User: What does the starting design look like, and how does it sit on this DUF2141 domain-containing protein from Caulobacter?

Target: MTLSKTLLAGLALAVLAAAPAARAQEALGDLTLSFPGLATKSGKVMIAVYDSAQGWAAGKAVRVAMAPASDSEPSAKIPALPTGTYAVRVFQDVDGDGKMSKNPFGLPTEPYGFSRDAMGQMGPPTFDDAAFEVKAGANAQTLHLK

Starting binder: SRERFEGLSVDELEAAMMAAFEEILARRGIDFDLNTSVDKASPEERARLEAALDEYYEENGPDAVFNWDGFF

Folding the sequences together gives this model.
Amino acid sequence: MTLSKTLLAGLALAVLAAAPAARAQEALGDLTLSFPGLATKSGKVMIAVYDSAQGWAAGKAVRVAMAPASDSEPSAKIPALPTGTYAVRVFQDVDGDGKMSKNPFGLPTEPYGFSRDAMGQMGPPTFDDAAFEVKAGANAQTLHLK
Amino acid sequence: SRERFEGLSVDELEAAMMAAFEEILARRGIDFDLNTSVDKASPEERARLEAALDEYYEENGPDAVFNWDGFF
């Protein structure tokens, strides 16, 4: 009479809920841009977001967006930005041709602006003049076009 | 030449440089509204405007320039 233990179910199938891969994720911020006081409601605000002085100088945006100018509060959301330093350029494409119109002297003929309401002396401001921080969670910037 | 641009705010500098260019347009008899895109100019009008711009740089120096290339 040899009753051996026959019941060892290899039972440990722990369903490991996939932990979010937090180690592979950067902290992310959502950026809301607001454009109060547009002189005209025509067209749309064209938006370019830059993350470096080199990209700023080269015209190499990391994000682009647009906002209808006809909204009572024109705004755009740029989601899931890695935390860090950014600067923004905008213009209002009033005639809908997708480009910034300029006079013969090379000056913009459509409303434009920069983050921090930055101003350049003989052209656009530097990246550093326009720079702001994007932190994890919600971020907001207000730009006034001239 | 450059004294006219020294000590100005950004808005004053823009206005002063445009005013200097407008003086040249007037001397050349060019009637172009500087609130208007250069894309509205005929090829003949563009050639006249380019010559006026060359005169502007001769009078005010190569550093008296706005550089909006690469703004979108």
């Amino acid at each position: 009479m040899t009753l051996s233990k026959t019941l060892l179910a290899g039972l440990a199938l722990a369903v490991l809920a996939a932990a979010p891969a937090a180690r592979a994720q950067e902290a992310l911020g959502d950026l809301t841009l607001s454009f109060p006081g547009l002189a005209t409601k025509s067209g749309k605000v064209m938006i370019a977001v830059y993350d470096s002085a080199q990209g700023w100088a080269a015209g190499k945006a990391v994000r682009v967006a647009m906002a209808p100018a006809s909204d009572s509060e024109p705004s755009a959301k740029i989601p899931a930005l890695p935390t860090g330093t950014y600067a923004v350029r905008v213009f209002q494409d009033v005639d809908g041709d997708g480009k910034m119109s300029k006079n013969p002297f090379g000056l913009p003929t459509e409303p434009y602006g920069f983050s921090r309401d930055a101003m350049g002396q003989m052209g656009p401001p530097t990246f550093d003049d326009a720079a702001f921080e994007v932190k994890a969670g919600a971020n907001a910037q207000t730009l006034h076009l001239k | 030449s450059r004294e006219r641009f020294e000590g100005l705010s950004v808005d004053e500098l823009e206005a002063a440089m445009m005013a200097a260019f407008e003086e040249i347009l007037a001397r050349r008899g060019i009637d172009f509204d500087l609130n208007t895109s250069v894309d509205k100019a005929s090829p003949e009008e563009r050639a006249r405007l380019e010559a006026a711009l060359d005169e502007y740089y001769e009078e005010n120096g190569p550093d008296a320039v706005f550089n909006w290339d690469g703004f979108f």

Expert: The minibinder's two helices and its loops surround the target's P104, F105 and L107, while its tail reaches target strand residues R89, F91, Y112 and F114. Its chain ends at 72, so higher numbers always belong to the target. All structures and binding outcomes here are model predictions, not experimental findings.

User: Binder F66 touches F105, L107 and M122. What does F66→P do?

Expert: The candidate scores level with the start, which stays the reference. Proline keeps only the L107 contact, so the aromatic ring seems dispensable in this setting.

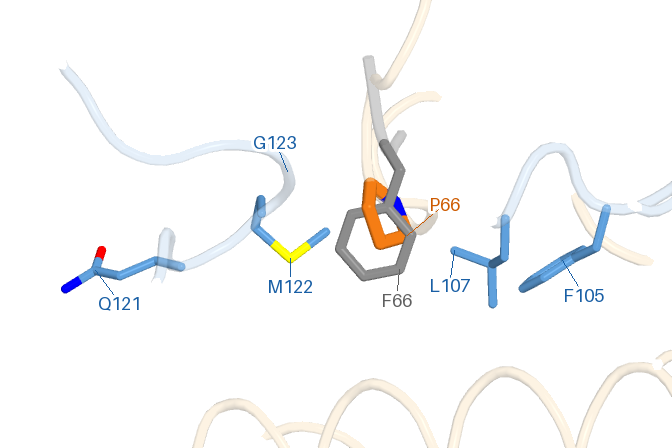
F66→P near F105, L107 and M122, with the old side chain gray, the new one orange and target residues blue. Dashes in these pictures mark polar contacts in a single prediction; the text counts only contacts that most of the models share.

User: Loop residue V38 has a backbone hydrogen bond with K102 and rests on P104. What about V38→L?

Expert: It is less likely to bind, by the model, and has no reliable placement. Valine's compact, branched shape may suit this backbone pairing better.

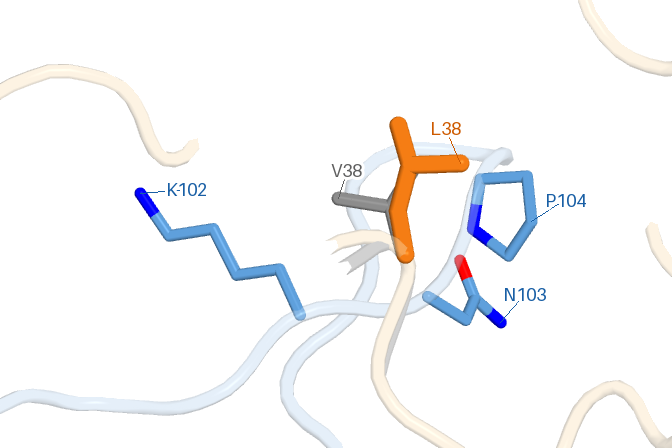
V38→L beside target K102, N103 and P104.

User: And W68→Y in the tail? The tryptophan contacts K102, P108, Y112, F114, G123 and P124.

Expert: This scores above the start and becomes the reference. Tyrosine gives up K102 and F114 but keeps the rest and hydrogen-bonds to Y112. A smaller ring with a polar tip probably fits this spot better.

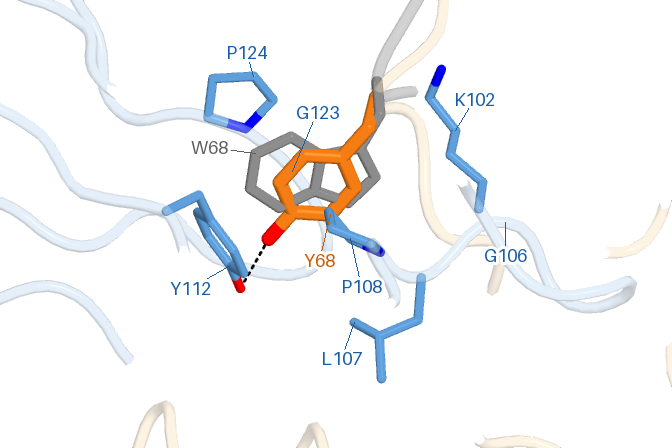
W68→Y among target P108, Y112, G123 and P124.

User: How about F21→S/N35→R/V38→I? F21 in the first helix meets F105, N35 grazes T109, and V38 pairs with K102.

Expert: The candidate falls below the reference, without a dependable pose. Serine would remove hydrophobic cover from F105, though any of the three could be responsible.

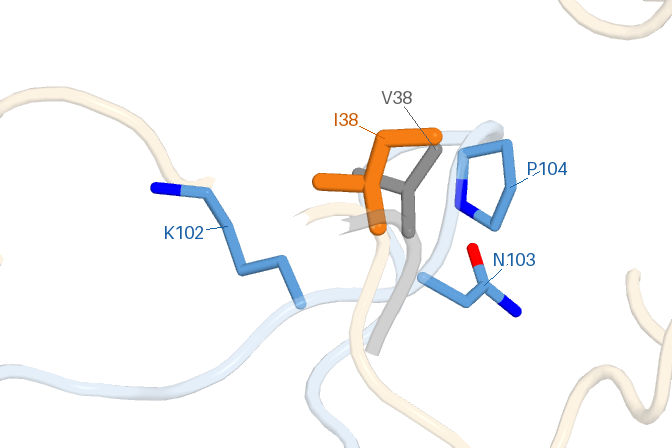
V38→I beside target K102, N103 and P104.

User: Take N35→L/Y68→F/F71→Y. Besides N35's light touch and Y68's bond to Y112, this involves tail residue F71, which lies against the target's W56, R89, F114 and P124.

Expert: By the model, it is far less likely to bind, and its position is unresolved. Position 68 loses a hydroxyl while 71 gains one in largely nonpolar surroundings; either might hurt.

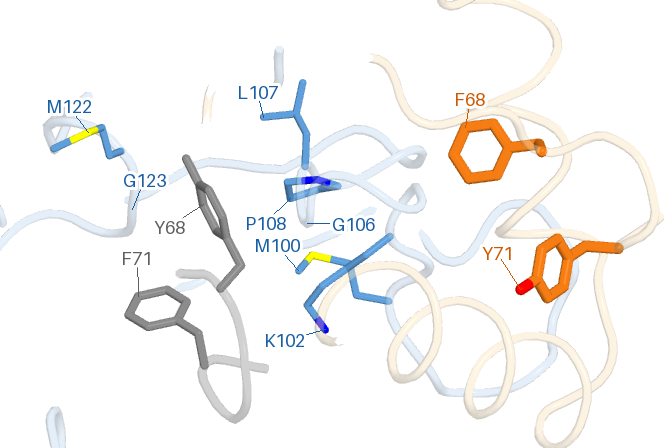
Y68→F/F71→Y laid onto the earlier pose, near target M100, K102, P108 and M122.

User: In the first helix, L13 contacts Q121 and M122, and M18 contacts F105 and L107. What comes of L13→A/M18→I?

Expert: It scores below the reference, with no convincing docking. Alanine may be too short to cover M122, but the two effects cannot be separated.

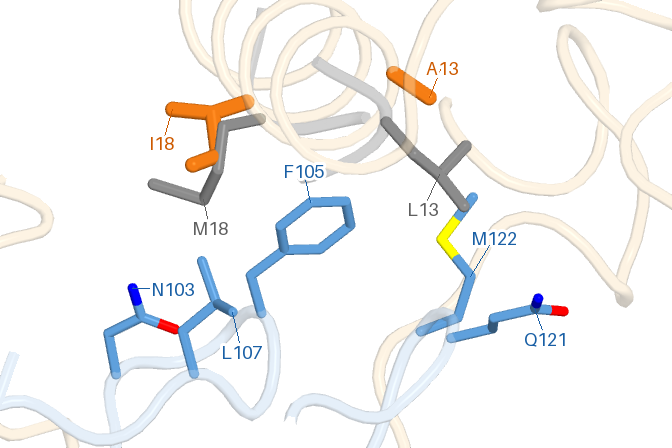
L13→A/M18→I near target F105, L107, Q121 and M122.

User: What about M18→Q/F32→Y/Y68→F? M18 covers F105 and L107, loop residue F32 covers P104, and Y68 bonds to Y112.

Expert: This lands far below the reference, and no pose is trustworthy. Two nonpolar contacts turn more polar and the Y68 hydroxyl disappears, all plausible costs.

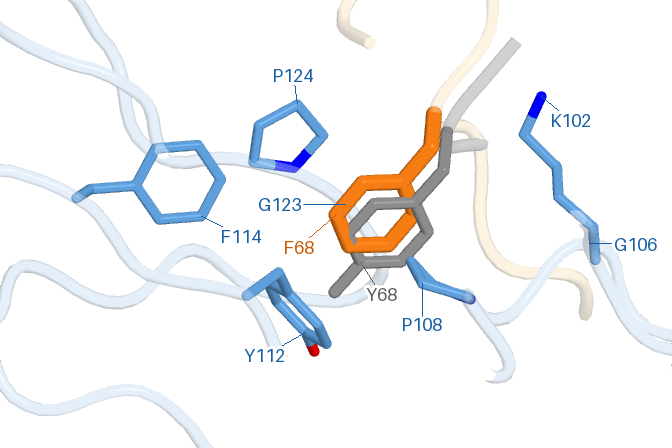
Y68→F near target P108, Y112 and P124.

User: The binder's Y56, in the second helix, leans on F105, while D63 just brushes M122. And Y56→F/D63→P?

Expert: Binding is much less likely, by the model, which finds no firm placement. The missing hydroxyl or a proline-constrained loop could disturb the binder's shape.

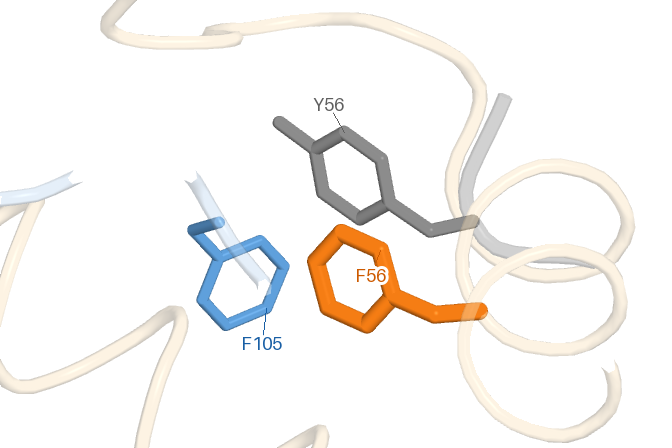
Y56→F beside target F105.

User: Consider V10→Q/V38→Y/F66→Q. V10 in the first helix touches M119, V38 meets K102 and P104, and F66 spans F105 to L107 plus M122.

Expert: It scores below the reference. Q10 still touches M119, Y38 adds N103, and Q66 trades its packing for a backbone bond with M122. Despite a new salt bridge from binder K40 to D95, the site seems to loosen: M18 leaves F105, and binder L34 and N67 lose their backbone bonds to N103 and M122.

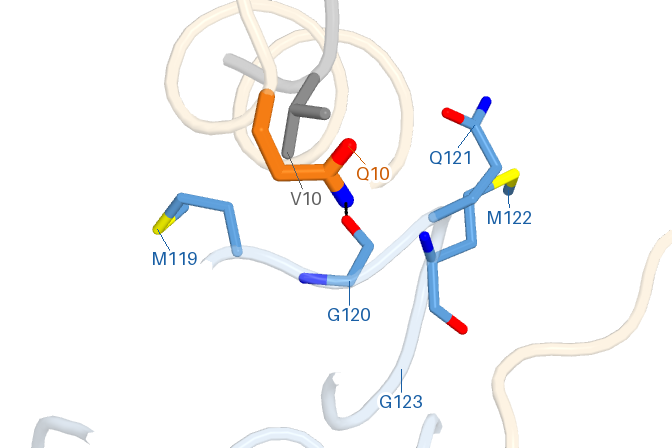
V10→Q near target M119, Q121 and M122.

User: What happens with F32→D/F71→V, where F32 covers P104 and F71 reaches R89, F114 and P124?

Expert: The candidate is far less likely to bind, by the model, and has no settled pose. Aspartate puts a charge against nonpolar P104, a plausible penalty, though it is not tested alone.

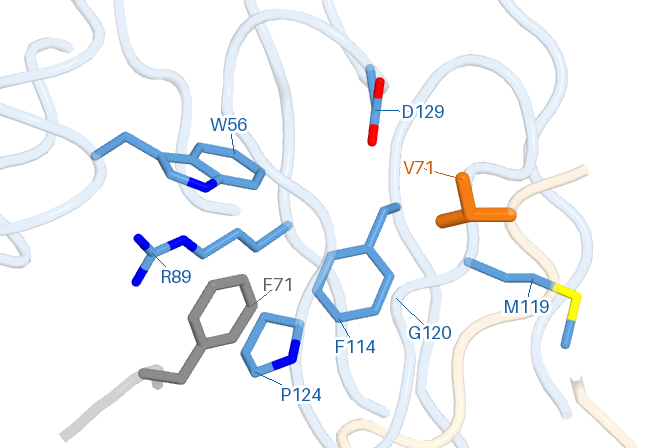
F71→V laid onto the earlier pose, near target W56, R89, F114 and P124.

User: M17 in the first helix touches F105 and M122. How does M17→F/F32→Y/Y68→F fare, given F32's contact with P104 and Y68's bond to Y112?

Expert: Below the reference. All three keep their packing partners, but F68 loses the Y112 hydrogen bond and makes a backbone bond to K102. Every candidate with Y68→F has dropped, which suggests the hydroxyl matters, although other mutations always accompany it.

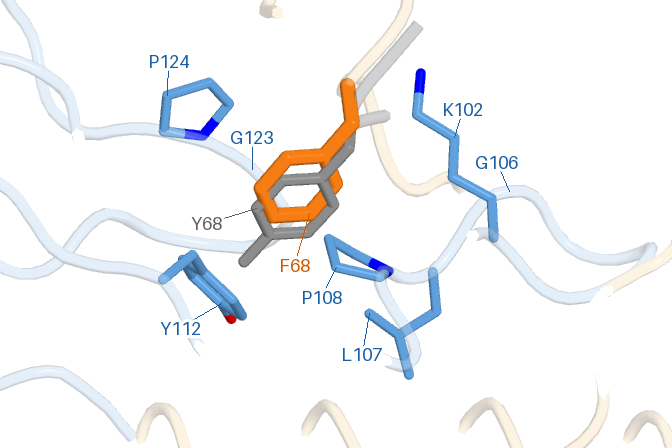
Y68→F near target K102, P108 and Y112.

User: And F71→M alone, replacing the ring against the target's W56, R89, F114 and P124?

Expert: It scores about even, so the reference stands. Methionine keeps the backbone bond to R89, leaves target W56 and picks up M100 and Y112. Apparently this position needs no aromatic ring.

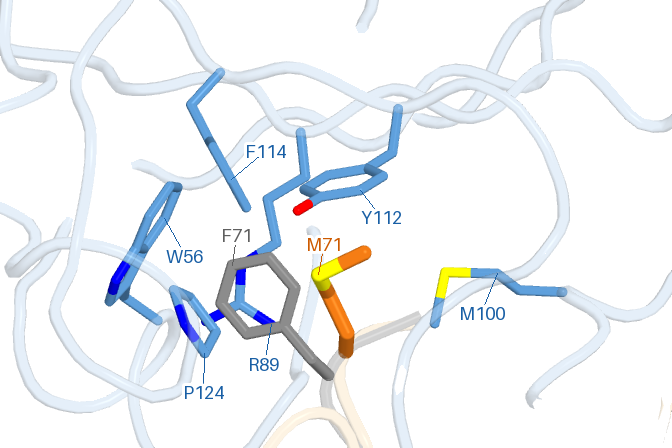
F71→M among target W56, R89, M100, Y112 and F114.

User: What of V10→P/F71→V? V10 sits on M119, and F71 has those same neighbors.

Expert: By the model, this is far more likely to bind, and it becomes the reference. P10 stays on M119, which binder D11 now touches too. V71 retains R89, F114 and P124. Proline may steady the start of the helix and valine may fit more snugly, but neither can claim the gain alone. Valine's presence here also points to F32→D as the earlier liability.

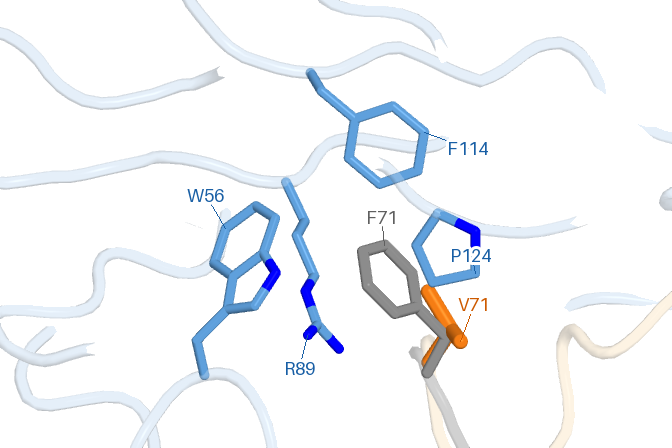
F71→V near target W56, R89, F114 and P124.

User: Now D11→E/M18→I/T36→L. D11 touches M119 and forms a salt bridge with K146, M18 covers F105 and L107, and loop residue T36 skims K102 to P104 and T109.

Expert: It scores above the reference and takes its place. E11 keeps M119 but loses the salt bridge, I18 holds both partners, L36 remains peripheral, and P10 adds Q121. These contacts do not clearly explain the gain. Isoleucine is tolerated here, casting suspicion on L13→A in the earlier pair.

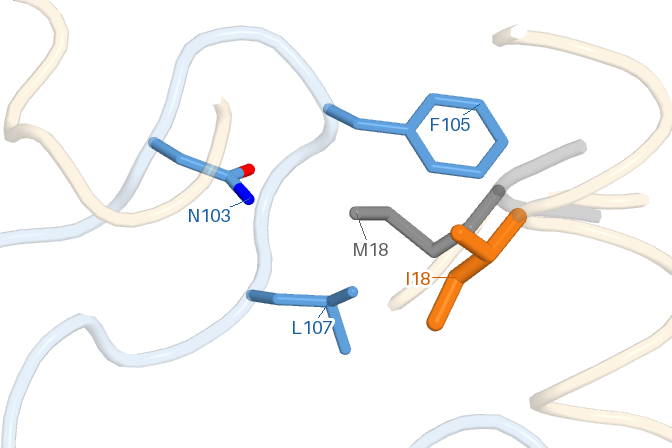
M18→I beside target N103, F105 and L107.

User: How does E3→A/Y56→F/F66→P do? E3 has no lasting target contact, binder Y56 meets F105, and F66 meets F105, L107 and M122.

Expert: It scores far below the reference. F56 stays on F105, but P66 leaves it. Some contacts appear, including E11 with K146, while binder M17 loses M122 and E14 loses its K146 salt bridge. The first helix may have shifted.

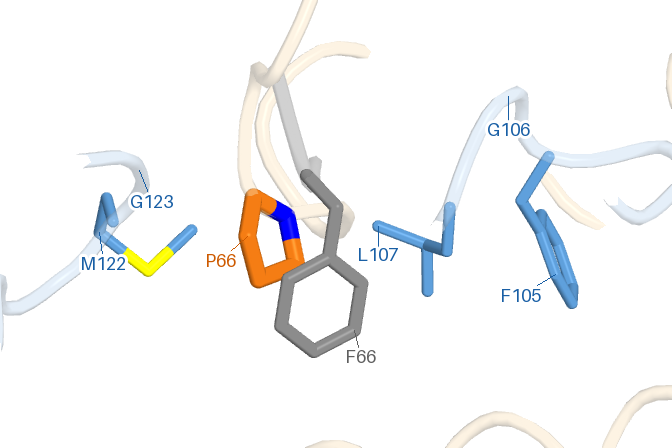
F66→P near target F105, L107 and M122.

User: And just Y56→F/F66→P, changing those two neighbors of F105?

Expert: That too is much less likely to bind, by the model, so E3→A is not needed for the drop. The same M17 and E14 contacts vanish, and I18 and P66 both miss F105. Since F66→P was neutral in the starting design, Y56→F or the combination is suspect.

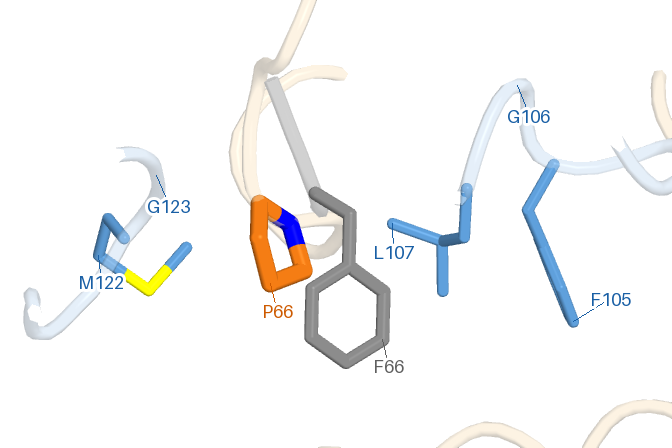
F66→P near target F105, G106, L107 and M122.

User: F21 lies against F105. What does F21→D do?

Expert: The candidate sinks far below the reference, with no credible pose. This single mutation swaps a ring for a charge, and burying that charge against F105 is probably costly.

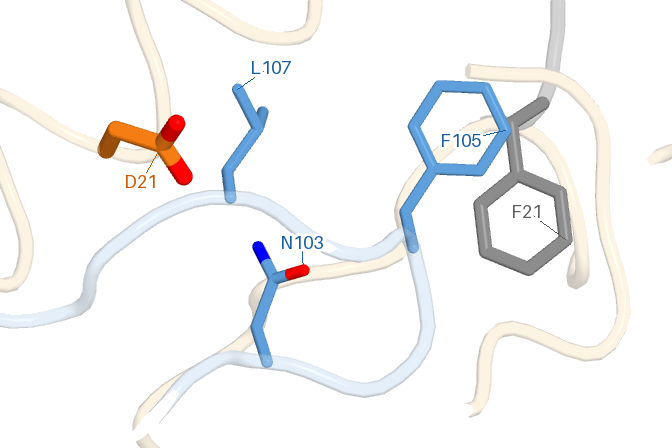
F21→D laid onto the earlier pose, near target N103, F105 and L107.

User: What about Y56→F/F66→P/D69→E? The first two old residues flank F105, and tail residue D69 forms a salt bridge with K102.

Expert: The model makes it far less likely to bind. E69 holds no steady contact, and the M17 and E14 losses recur. The other two mutations already do this badly together, so the cost of the lost K102 bridge is unclear.

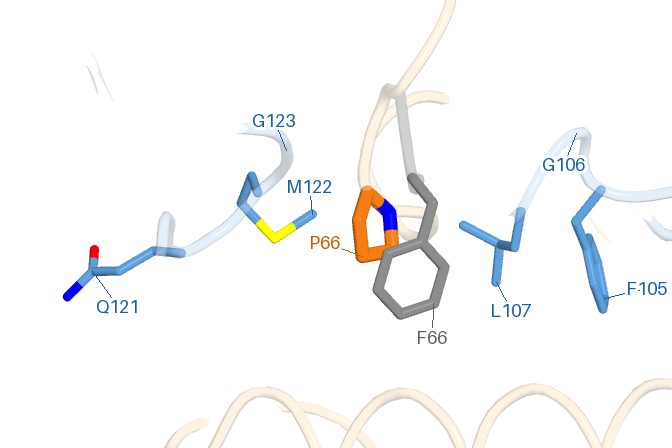
F66→P near target F105, L107, Q121 and M122.

User: And A26→E/Y56→F/F66→P? A26 in the first helix has no regular target contact, while Y56 and F66 touch F105.

Expert: It scores below the reference, though by less than the pair alone. E26 makes no stable contact, P66 reaches F105, G106, L107 and M122, and the M17 and E14 contacts survive. Any help from glutamate is presumably indirect.

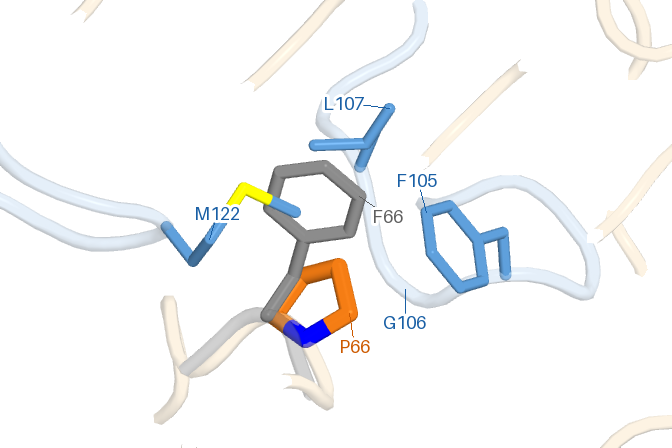
F66→P near target F105, G106, L107 and M122.

User: Which design comes out best overall?

Expert: The one carrying V10→P/D11→E/M18→I/T36→L/W68→Y/F71→V. It scores far above the start, with a confidently predicted interface.

Final binder: SRERFEGLSPEELEAAMIAAFEEILARRGIDFDLNLSVDKASPEERARLEAALDEYYEENGPDAVFNYDGVF

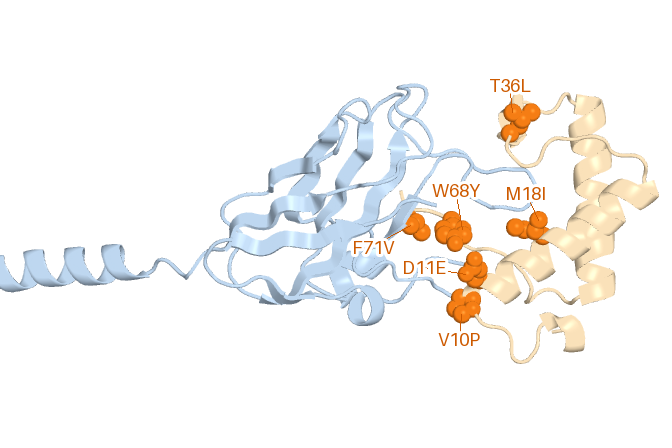
The final complex, with the target pale blue, the binder pale orange and side chains that differ from the start as orange spheres.

User: So what does this target want from a binder?

Expert: The predictions favor a hydrophobic cradle for the target's P104, F105 and L107, built from binder M17, I18, F21, F32, L49, L53, Y56 and F66. L13 covers M122, and P10 meets M119 and Q121. Backbone bonds from L34, V38, N67 and V71 hold the loops, with salt bridges from E14 to K146 and D69 to K102.

In the tail, they favor tyrosine at 68 for its bond to Y112, a nonpolar residue at 71 (valine in the best design), and F72 against the strands. They disfavor aspartate at 21, leucine at 38, and Y56→F combined with F66→P. With less certainty, since these appear only alongside other mutations, they also argue against a charge at 32, alanine at 13 and removing the hydroxyl at 68.